Binding a Streptomyces DUF2267 domain-containing protein with a minibinder

How can a helical binder cover a surface where oily and charged groups sit side by side? This site on a DUF2267 domain-containing protein from Streptomyces mixes tryptophans and leucines with arginines and a glutamate, and burying polar groups without partners costs energy.

Target sequence: MITDVRAPLEHQQPYGTAYEQMLEKVRYEGAYPTREKADEAVRLVLSGLGRALTGDERVDLAARLPLEAARVLTAQIPDPQPLTGWAFVKDLAARTGASLATTRWDTGSVFSAVAAWAGPDLITRILHQLPTGYALLFGRAELTPAA

Starting binder, 66 residues: GLREVVESLREALARVESAEEAGEVLVRYWKRLRRAFIRSTAPDAERLFAEGYDLEREALERWASQ

Co-folded model of the target and the binder:
């Protein structure tokens, strides 16, 4: 029985499972010293997103993310009144005791990877659903998305 | 370095006249701030980065609430 390694038969691709590839992207984007620190950031930020995102966009995002990331996202119960992007960062900082600046860093680093897996059209749909303030966190200049 | 990037961001934000301009400045400077912080050996690098974040927060409060 041959062990299946999805990447090695084609042109150069990142090695490992999809989640391991996502962690390496987050590690690089956030300049984290280890994948374990990147994993902590991913789980924190996706838990927050899982408390904000609902409906078709939540389902579609979960389908596009690596399984481990999707599990973190979907394990959350969405709040009836999702936080603004600013309040999102404050909430995560409060949960961990980290500074606002560190938490903003973590959020931006993870959301960069989320955008890579979700693709631009889904991110546009997500930003349309969420309260104001998430566009910049996803690296988008449109601070006031059309609503 | 990092101090210069923070001051440049402050000056750029003082000149913006719309949410669109503010957003473009904030996206551009976020990358510069991160890069400058990673490279910085200044003993106050964390404080300087936090100052950059405060500028971002203030701009979002001003322009993203409109």
């Amino acid at each position: 029985m041959i062990t299946d390694v999805r990447a090695p038969l084609e042109h150069q691709q990142p090695y490992g499972t999809a989640y391991e590839q996502m962690l390496e992207k987050v590690r690089y984007e956030g300049a984290y010293p280890t994948r374990e620190k990147a994993d902590e950031a991913v789980r924190l930020v996706l838990s927050g997103l899982g408390r904000a995102l609902t409906g078709d966009e939540r389902v579609d995002l979960a389908a596009r993310l690596p399984l481990e990331a999707a599990r973190v996202l979907t394990a959350q119960i969405p709040d009836p009144q999702p936080l603004t992007g600013w309040a999102f960062v404050k909430d995560l900082a409060a949960r961990t005791g980290a500074s606002l600046a560190t938490t903003r860093w973590d959020t931006g680093s993870v959301f960069s990877a989320v955008a890579a897996w979700a693709g631009p059209d889904l991110i546009t749909r997500i930003l349309h659903q969420l309260p104001t303030g998430y566009a910049l966190l996803f690296g988008r200049a449109e601070l006031t998305p059309a609503a | 370095g990092l101090r210069e990037v923070v001051e440049s961001l402050r000056e750029a934000l003082a000149r913006v006249e719309s949410a669109e301009e503010a957003g473009e400045v904030l996206v551009r400077y976020w990358k510069r701030l991160r890069r400058a912080f990673i490279r910085s050996t200044a003993p106050d690098a964390e404080r300087l980065f936090a100052e950059g974040y405060d500028l971002e927060r203030e701009a979002l409060e001003r322009w993203a609430s409109q």

All structures and effects on binding here come from computation, not experiment. Each step is compared with the baseline, the best design so far.

1. Q: What does mutating binder Tyr53 to Trp do to recognition of the target? A: Predicted recognition suffers, so Tyr53 stays. From helix 3, tyrosine lies against target Trp86, Leu100 and Arg104. Tryptophan keeps these neighbours and adds Val89, so the contacts alone do not explain the decline.

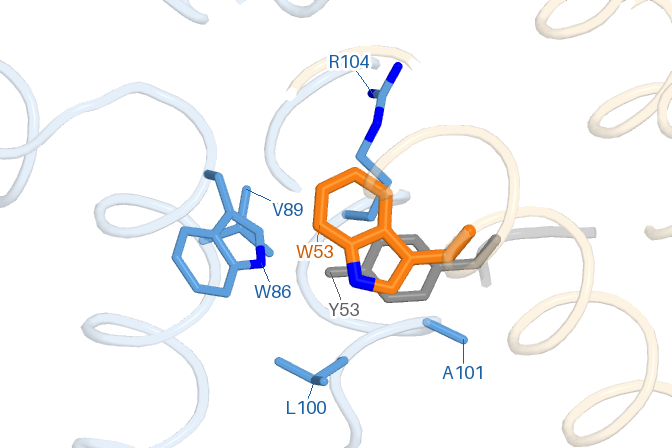
Tyr53 to Trp near target Trp86, Val89, Leu100 and Arg104, with the old side chain gray, the new one orange and target residues blue. The close-ups each come from a single predicted structure, whose polar contacts are dashed; the text counts only contacts that most of the models share.

2. Q: Is Leu26 to Val favourable for binding? A: No, it is predicted to be unfavourable. Leucine in helix 2 rests on target Leu136, while the valine variant cannot be placed reliably. The shorter side chain may fail to reach that partner. Leu26 stays.

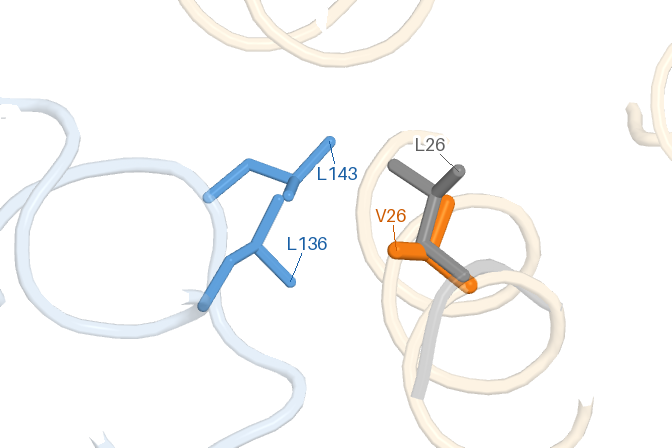
Leu26 to Val, with target Leu136 and Leu143.

3. Q: Is Glu56 to Phe an improvement or a regression? A: A large regression in predicted binding, and it is dropped. Glu56 in helix 3 forms a salt bridge with target Arg104 and touches Leu136. The variant's pose is uncertain, but phenylalanine cannot pair with the charge, a likely cause.

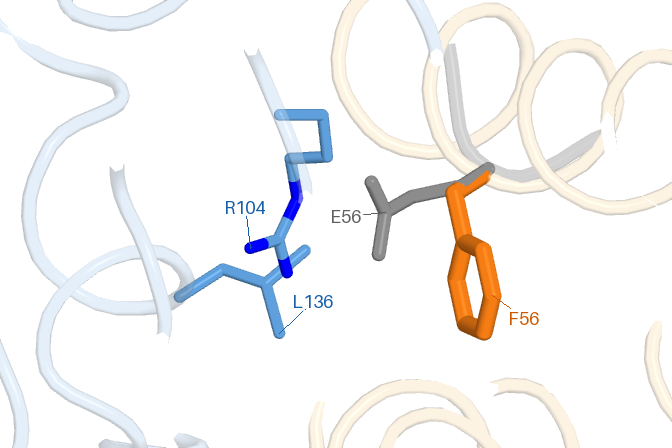
Glu56 to Phe, laid onto the earlier design's pose, with target Arg104 and Leu136.

4. Q: Does Glu56 to Pro bind worse than the baseline? A: Yes, far worse in the prediction, so Glu56 stays. No dependable pose emerges. Proline removes the charge facing target Arg104 and, lacking a backbone amide hydrogen, may also distort helix 3.

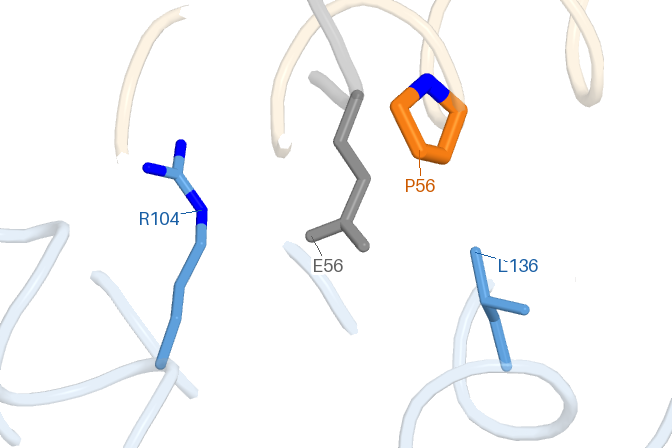
Glu56 to Pro, with target Arg104 and Leu136.

5. Q: How does Glu46 to Met alter recognition? A: Predicted recognition improves, and Met46 enters the baseline. The helix 3 glutamate has no lasting target contact, whereas methionine grazes target Thr102, though binder Tyr53 loses its packing against target Trp86. An uncharged side chain may suit this edge, but so light a contact explains little.

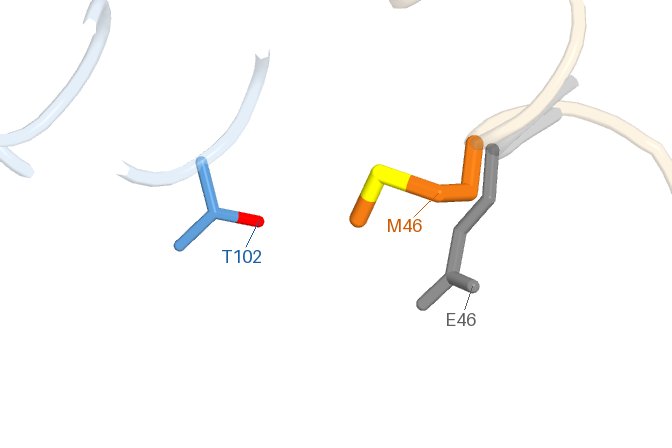
Glu46 to Met, with target Thr102.

6. Q: Do Gly23 to Tyr and Gln66 to Asn make a weaker or stronger partner? A: Much weaker, the prediction suggests, and neither is kept. Gly23 in helix 2 skims target Ala141 and Leu143, while the binder's terminal Gln66 has no steady contact. The variant's placement is unclear. Tyrosine may crowd the target loop, but the mutations are not tested separately.

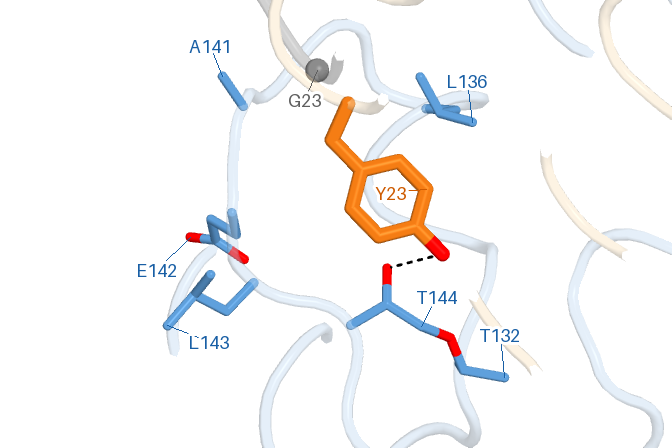
Gly23 to Tyr, with target Leu136, Ala141, Glu142 and Leu143.

7. Q: What effect do Phe49 to Leu and Leu60 to Val have on recognition? A: Modelled recognition improves, and both helix 3 mutations are carried forward. Leu49 retains the ring's contacts with target Ala101 and Trp105. Position 60 trades target Leu136 and Leu143 for Trp86, to which binder Tyr53 loses a hydrogen bond. Smaller nonpolar side chains may fit more easily, though neither earns the credit alone.

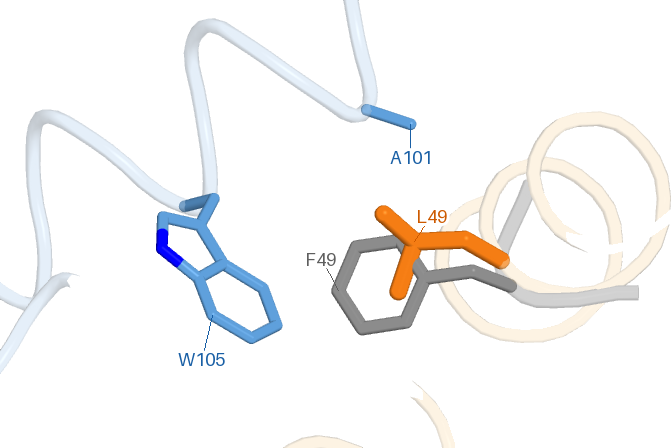
Phe49 to Leu, with target Ala101 and Trp105.

8. Q: Is Glu24 to Arg with Glu56 to Asp a favourable change? A: No, it is computed to be strongly unfavourable, and both are dropped. Glu24 in helix 2 only brushes target Ala141, while binder Glu56 pairs with target Arg104. The variant has no reliable pose. Aspartate keeps the charge but may lack the reach, and the charge reversal at 24 could also contribute.

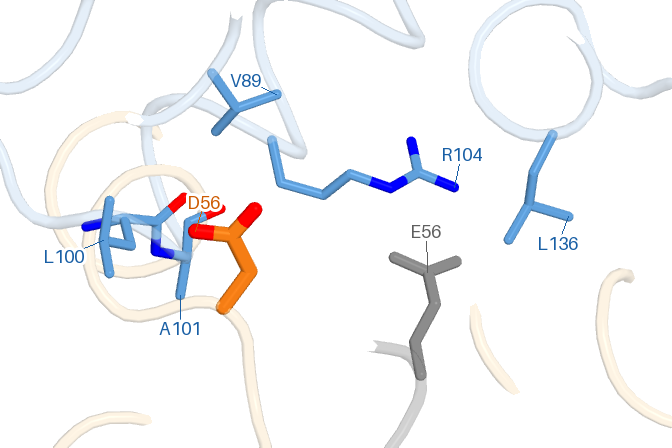
Glu56 to Asp, laid onto the earlier design's pose, with target Leu100, Arg104 and Leu136.

9. Q: Is Ile38 to Met an improvement or a regression over the baseline? A: A predicted regression, so Ile38 stays. This helix 2 isoleucine touches target Ala31 and Trp105, whereas methionine keeps only Ala31. The branched shape seems to fit the tryptophan better.

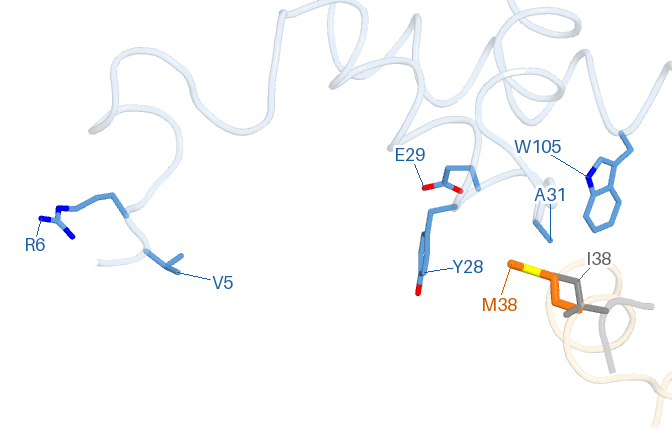
Ile38 to Met, with target Tyr28, Glu29, Ala31 and Trp105.

10. Q: Is the variant with Gly23 to Arg and Ala50 to Leu worse at binding? A: Yes, it is expected to be far worse, and the baseline stands. Gly23 lightly touches target Ala141 and Leu143, and binder Ala50 in helix 3 just reaches target Ala101. Added bulk at either spot may cause crowding, but with paired mutations and an uncertain pose, the cause stays open.

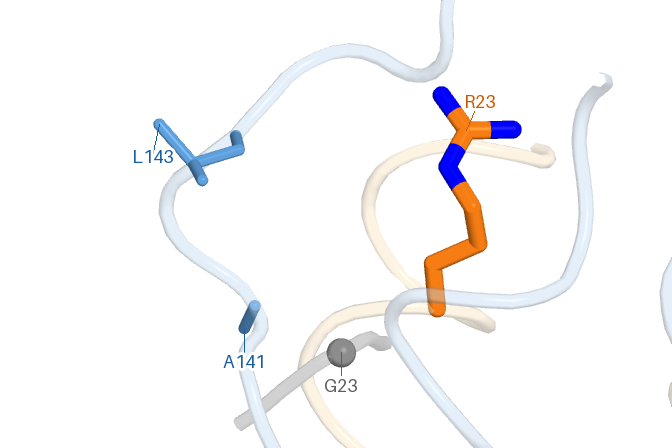
Gly23 to Arg, with target Ala141 and Leu143.

11. Q: How does Arg34 to Phe alter recognition? A: Predicted recognition worsens sharply, so Arg34 stays. From helix 2, arginine hydrogen-bonds to the backbone of target Tyr28 and Glu29, forms a salt bridge with Glu29 and lies against Trp105. Phenylalanine touches target Glu29, Gly30 and Trp105, but packing apparently cannot replace the polar bonds.

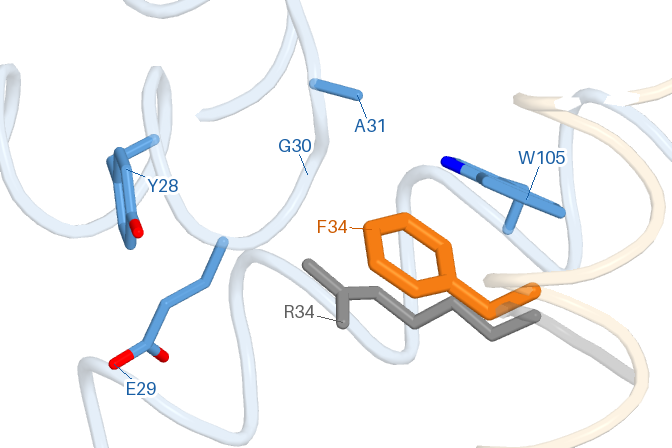
Arg34 to Phe, with target Tyr28, Glu29, Gly30 and Trp105.

12. Q: Does Trp30 to Asn make a weaker or stronger partner? A: Much stronger, according to the prediction, and Asn30 joins the baseline. The helix 2 tryptophan presses against target Arg104 and Trp105, whereas asparagine hydrogen-bonds to Arg104. Binder Arg34 loses its packing and salt bridge with target Glu29 but gains hydrogen bonds to Ser109 and the Trp105 backbone. Binder Tyr53 now meets target Trp105, while binder Leu49 leaves target Ala101. Removing the bulky ring plausibly lets its neighbours settle around Trp105.

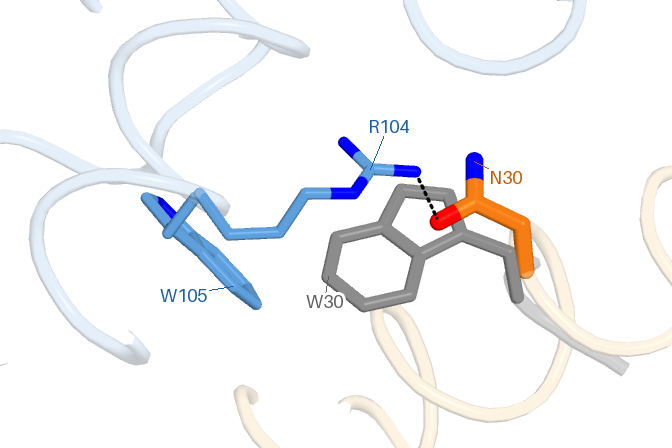
Trp30 to Asn, with target Arg104 and Trp105.

13. Q: What does Ala19 to Lys do to recognition? A: Predicted recognition looks essentially the same, so Ala19 stays. Alanine in helix 2 grazes target Leu143 and Thr144. Lysine rests on Leu143 and hydrogen-bonds to Thr144, but binder Ala64 loses its own contact with Leu143, so gain and loss may cancel.

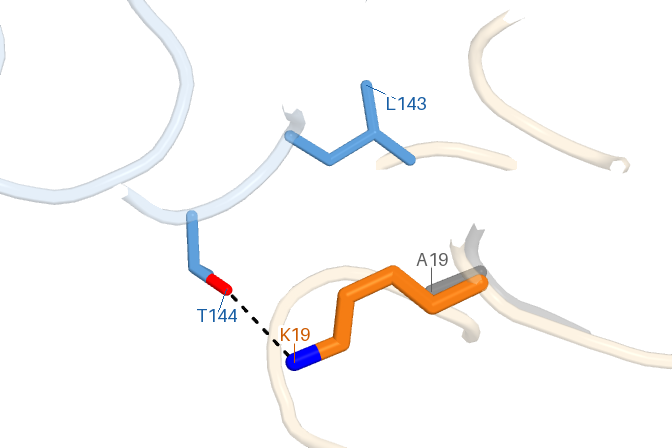
Ala19 to Lys, with target Leu143 and Thr144.

14. Q: Are Leu26 to Arg and Arg34 to Lys favourable together? A: No, predicted binding falls steeply, and neither is kept. The variant cannot be positioned with confidence. Arg26 puts a charge where leucine meets target Leu136, and lysine may not reproduce Arg34's hydrogen bonds to target Glu29, Trp105 and Ser109. Either or both could be responsible.

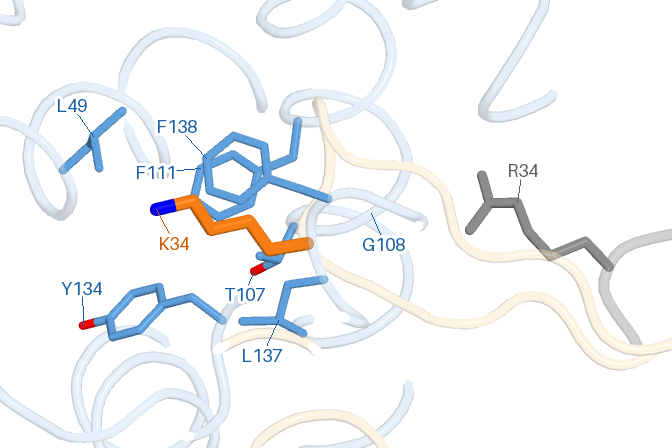
Arg34 to Lys, laid onto the earlier design's pose, with target Thr107, Gly108, Phe111 and Tyr134.

15. Q: Is Gly23 to Ala an improvement or a regression? A: Neither; computed binding is on par, and Gly23 stays. Where glycine only skims the loop, alanine nestles against target Ala141, Glu142 and Leu143. Binder Val27 gains target Gly139, and binder Tyr53 and Glu56 gain target Trp86. Losing the hydrogen bond from binder Asn30 to target Arg104 may offset these additions.

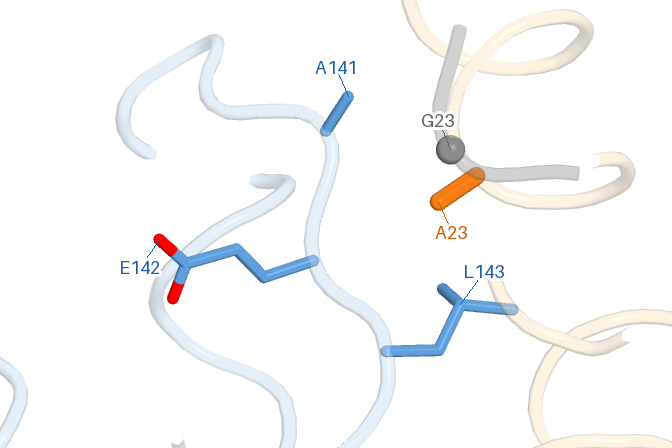
Gly23 to Ala, with target Ala141, Glu142 and Leu143.

16. Q: Does Leu49 to Val with Val60 to Lys bind worse than the baseline? A: Yes, predicted binding is worse, and both are dropped. Position 49 still touches target Trp105, and lysine leans on target Leu136 where valine only brushes it and Gly133. Binder Ile38, however, loses target Ala31 and Trp105. That may explain the decline, though it cannot be assigned to either mutation.

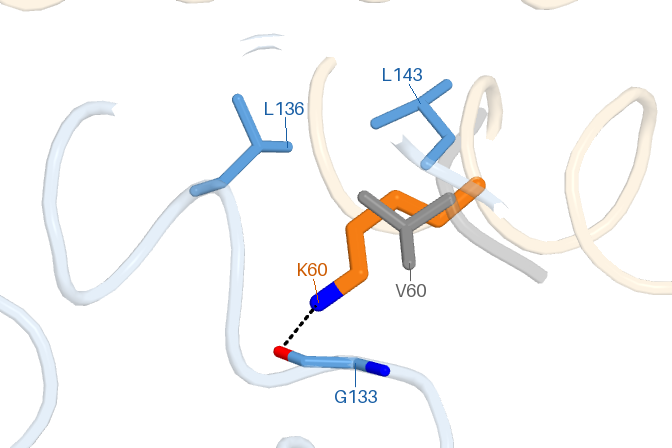
Val60 to Lys, with target Gly133, Leu136 and Leu143.

The best design is the baseline from step 12, carrying Trp30 to Asn, Glu46 to Met, Phe49 to Leu and Leu60 to Val. Its predicted binding is far better than the start's, and its interface is modelled with confidence.

Final sequence: GLREVVESLREALARVESAEEAGEVLVRYNKRLRRAFIRSTAPDAMRLLAEGYDLEREAVERWASQ

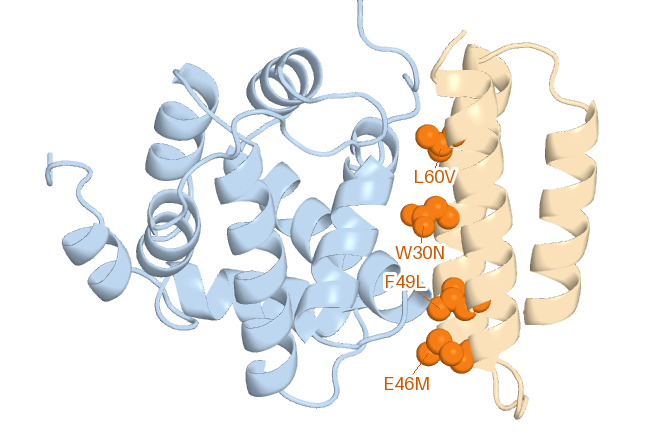
The final complex, with the target pale blue, the binder pale orange and side chains that differ from the start as orange spheres.

The predictions favour a binder that surrounds target Trp105 with nonpolar surface and gives nearby polar groups specific partners. Binder Phe37, Ile38, Leu49 and Tyr53 supply the packing, with isoleucine preferred to methionine at 38 and tyrosine to tryptophan at 53. Target Arg104 is best met by glutamate at 56 and a small, polar asparagine at 30. Binder position 34 calls for arginine, which bonds to the target's backbone and Ser109.

Around this core, the predictions favour leucine at 26 against target Leu136, methionine over glutamate at 46, and glycine or alanine at 23. They advise against tryptophan at 30, shortening Leu26, or giving up the polar bonds at 34 and 56. Bulk at 23 or 50, aspartate at 56 and lysine at 34 or 60 also look risky, though that evidence comes only from paired mutations.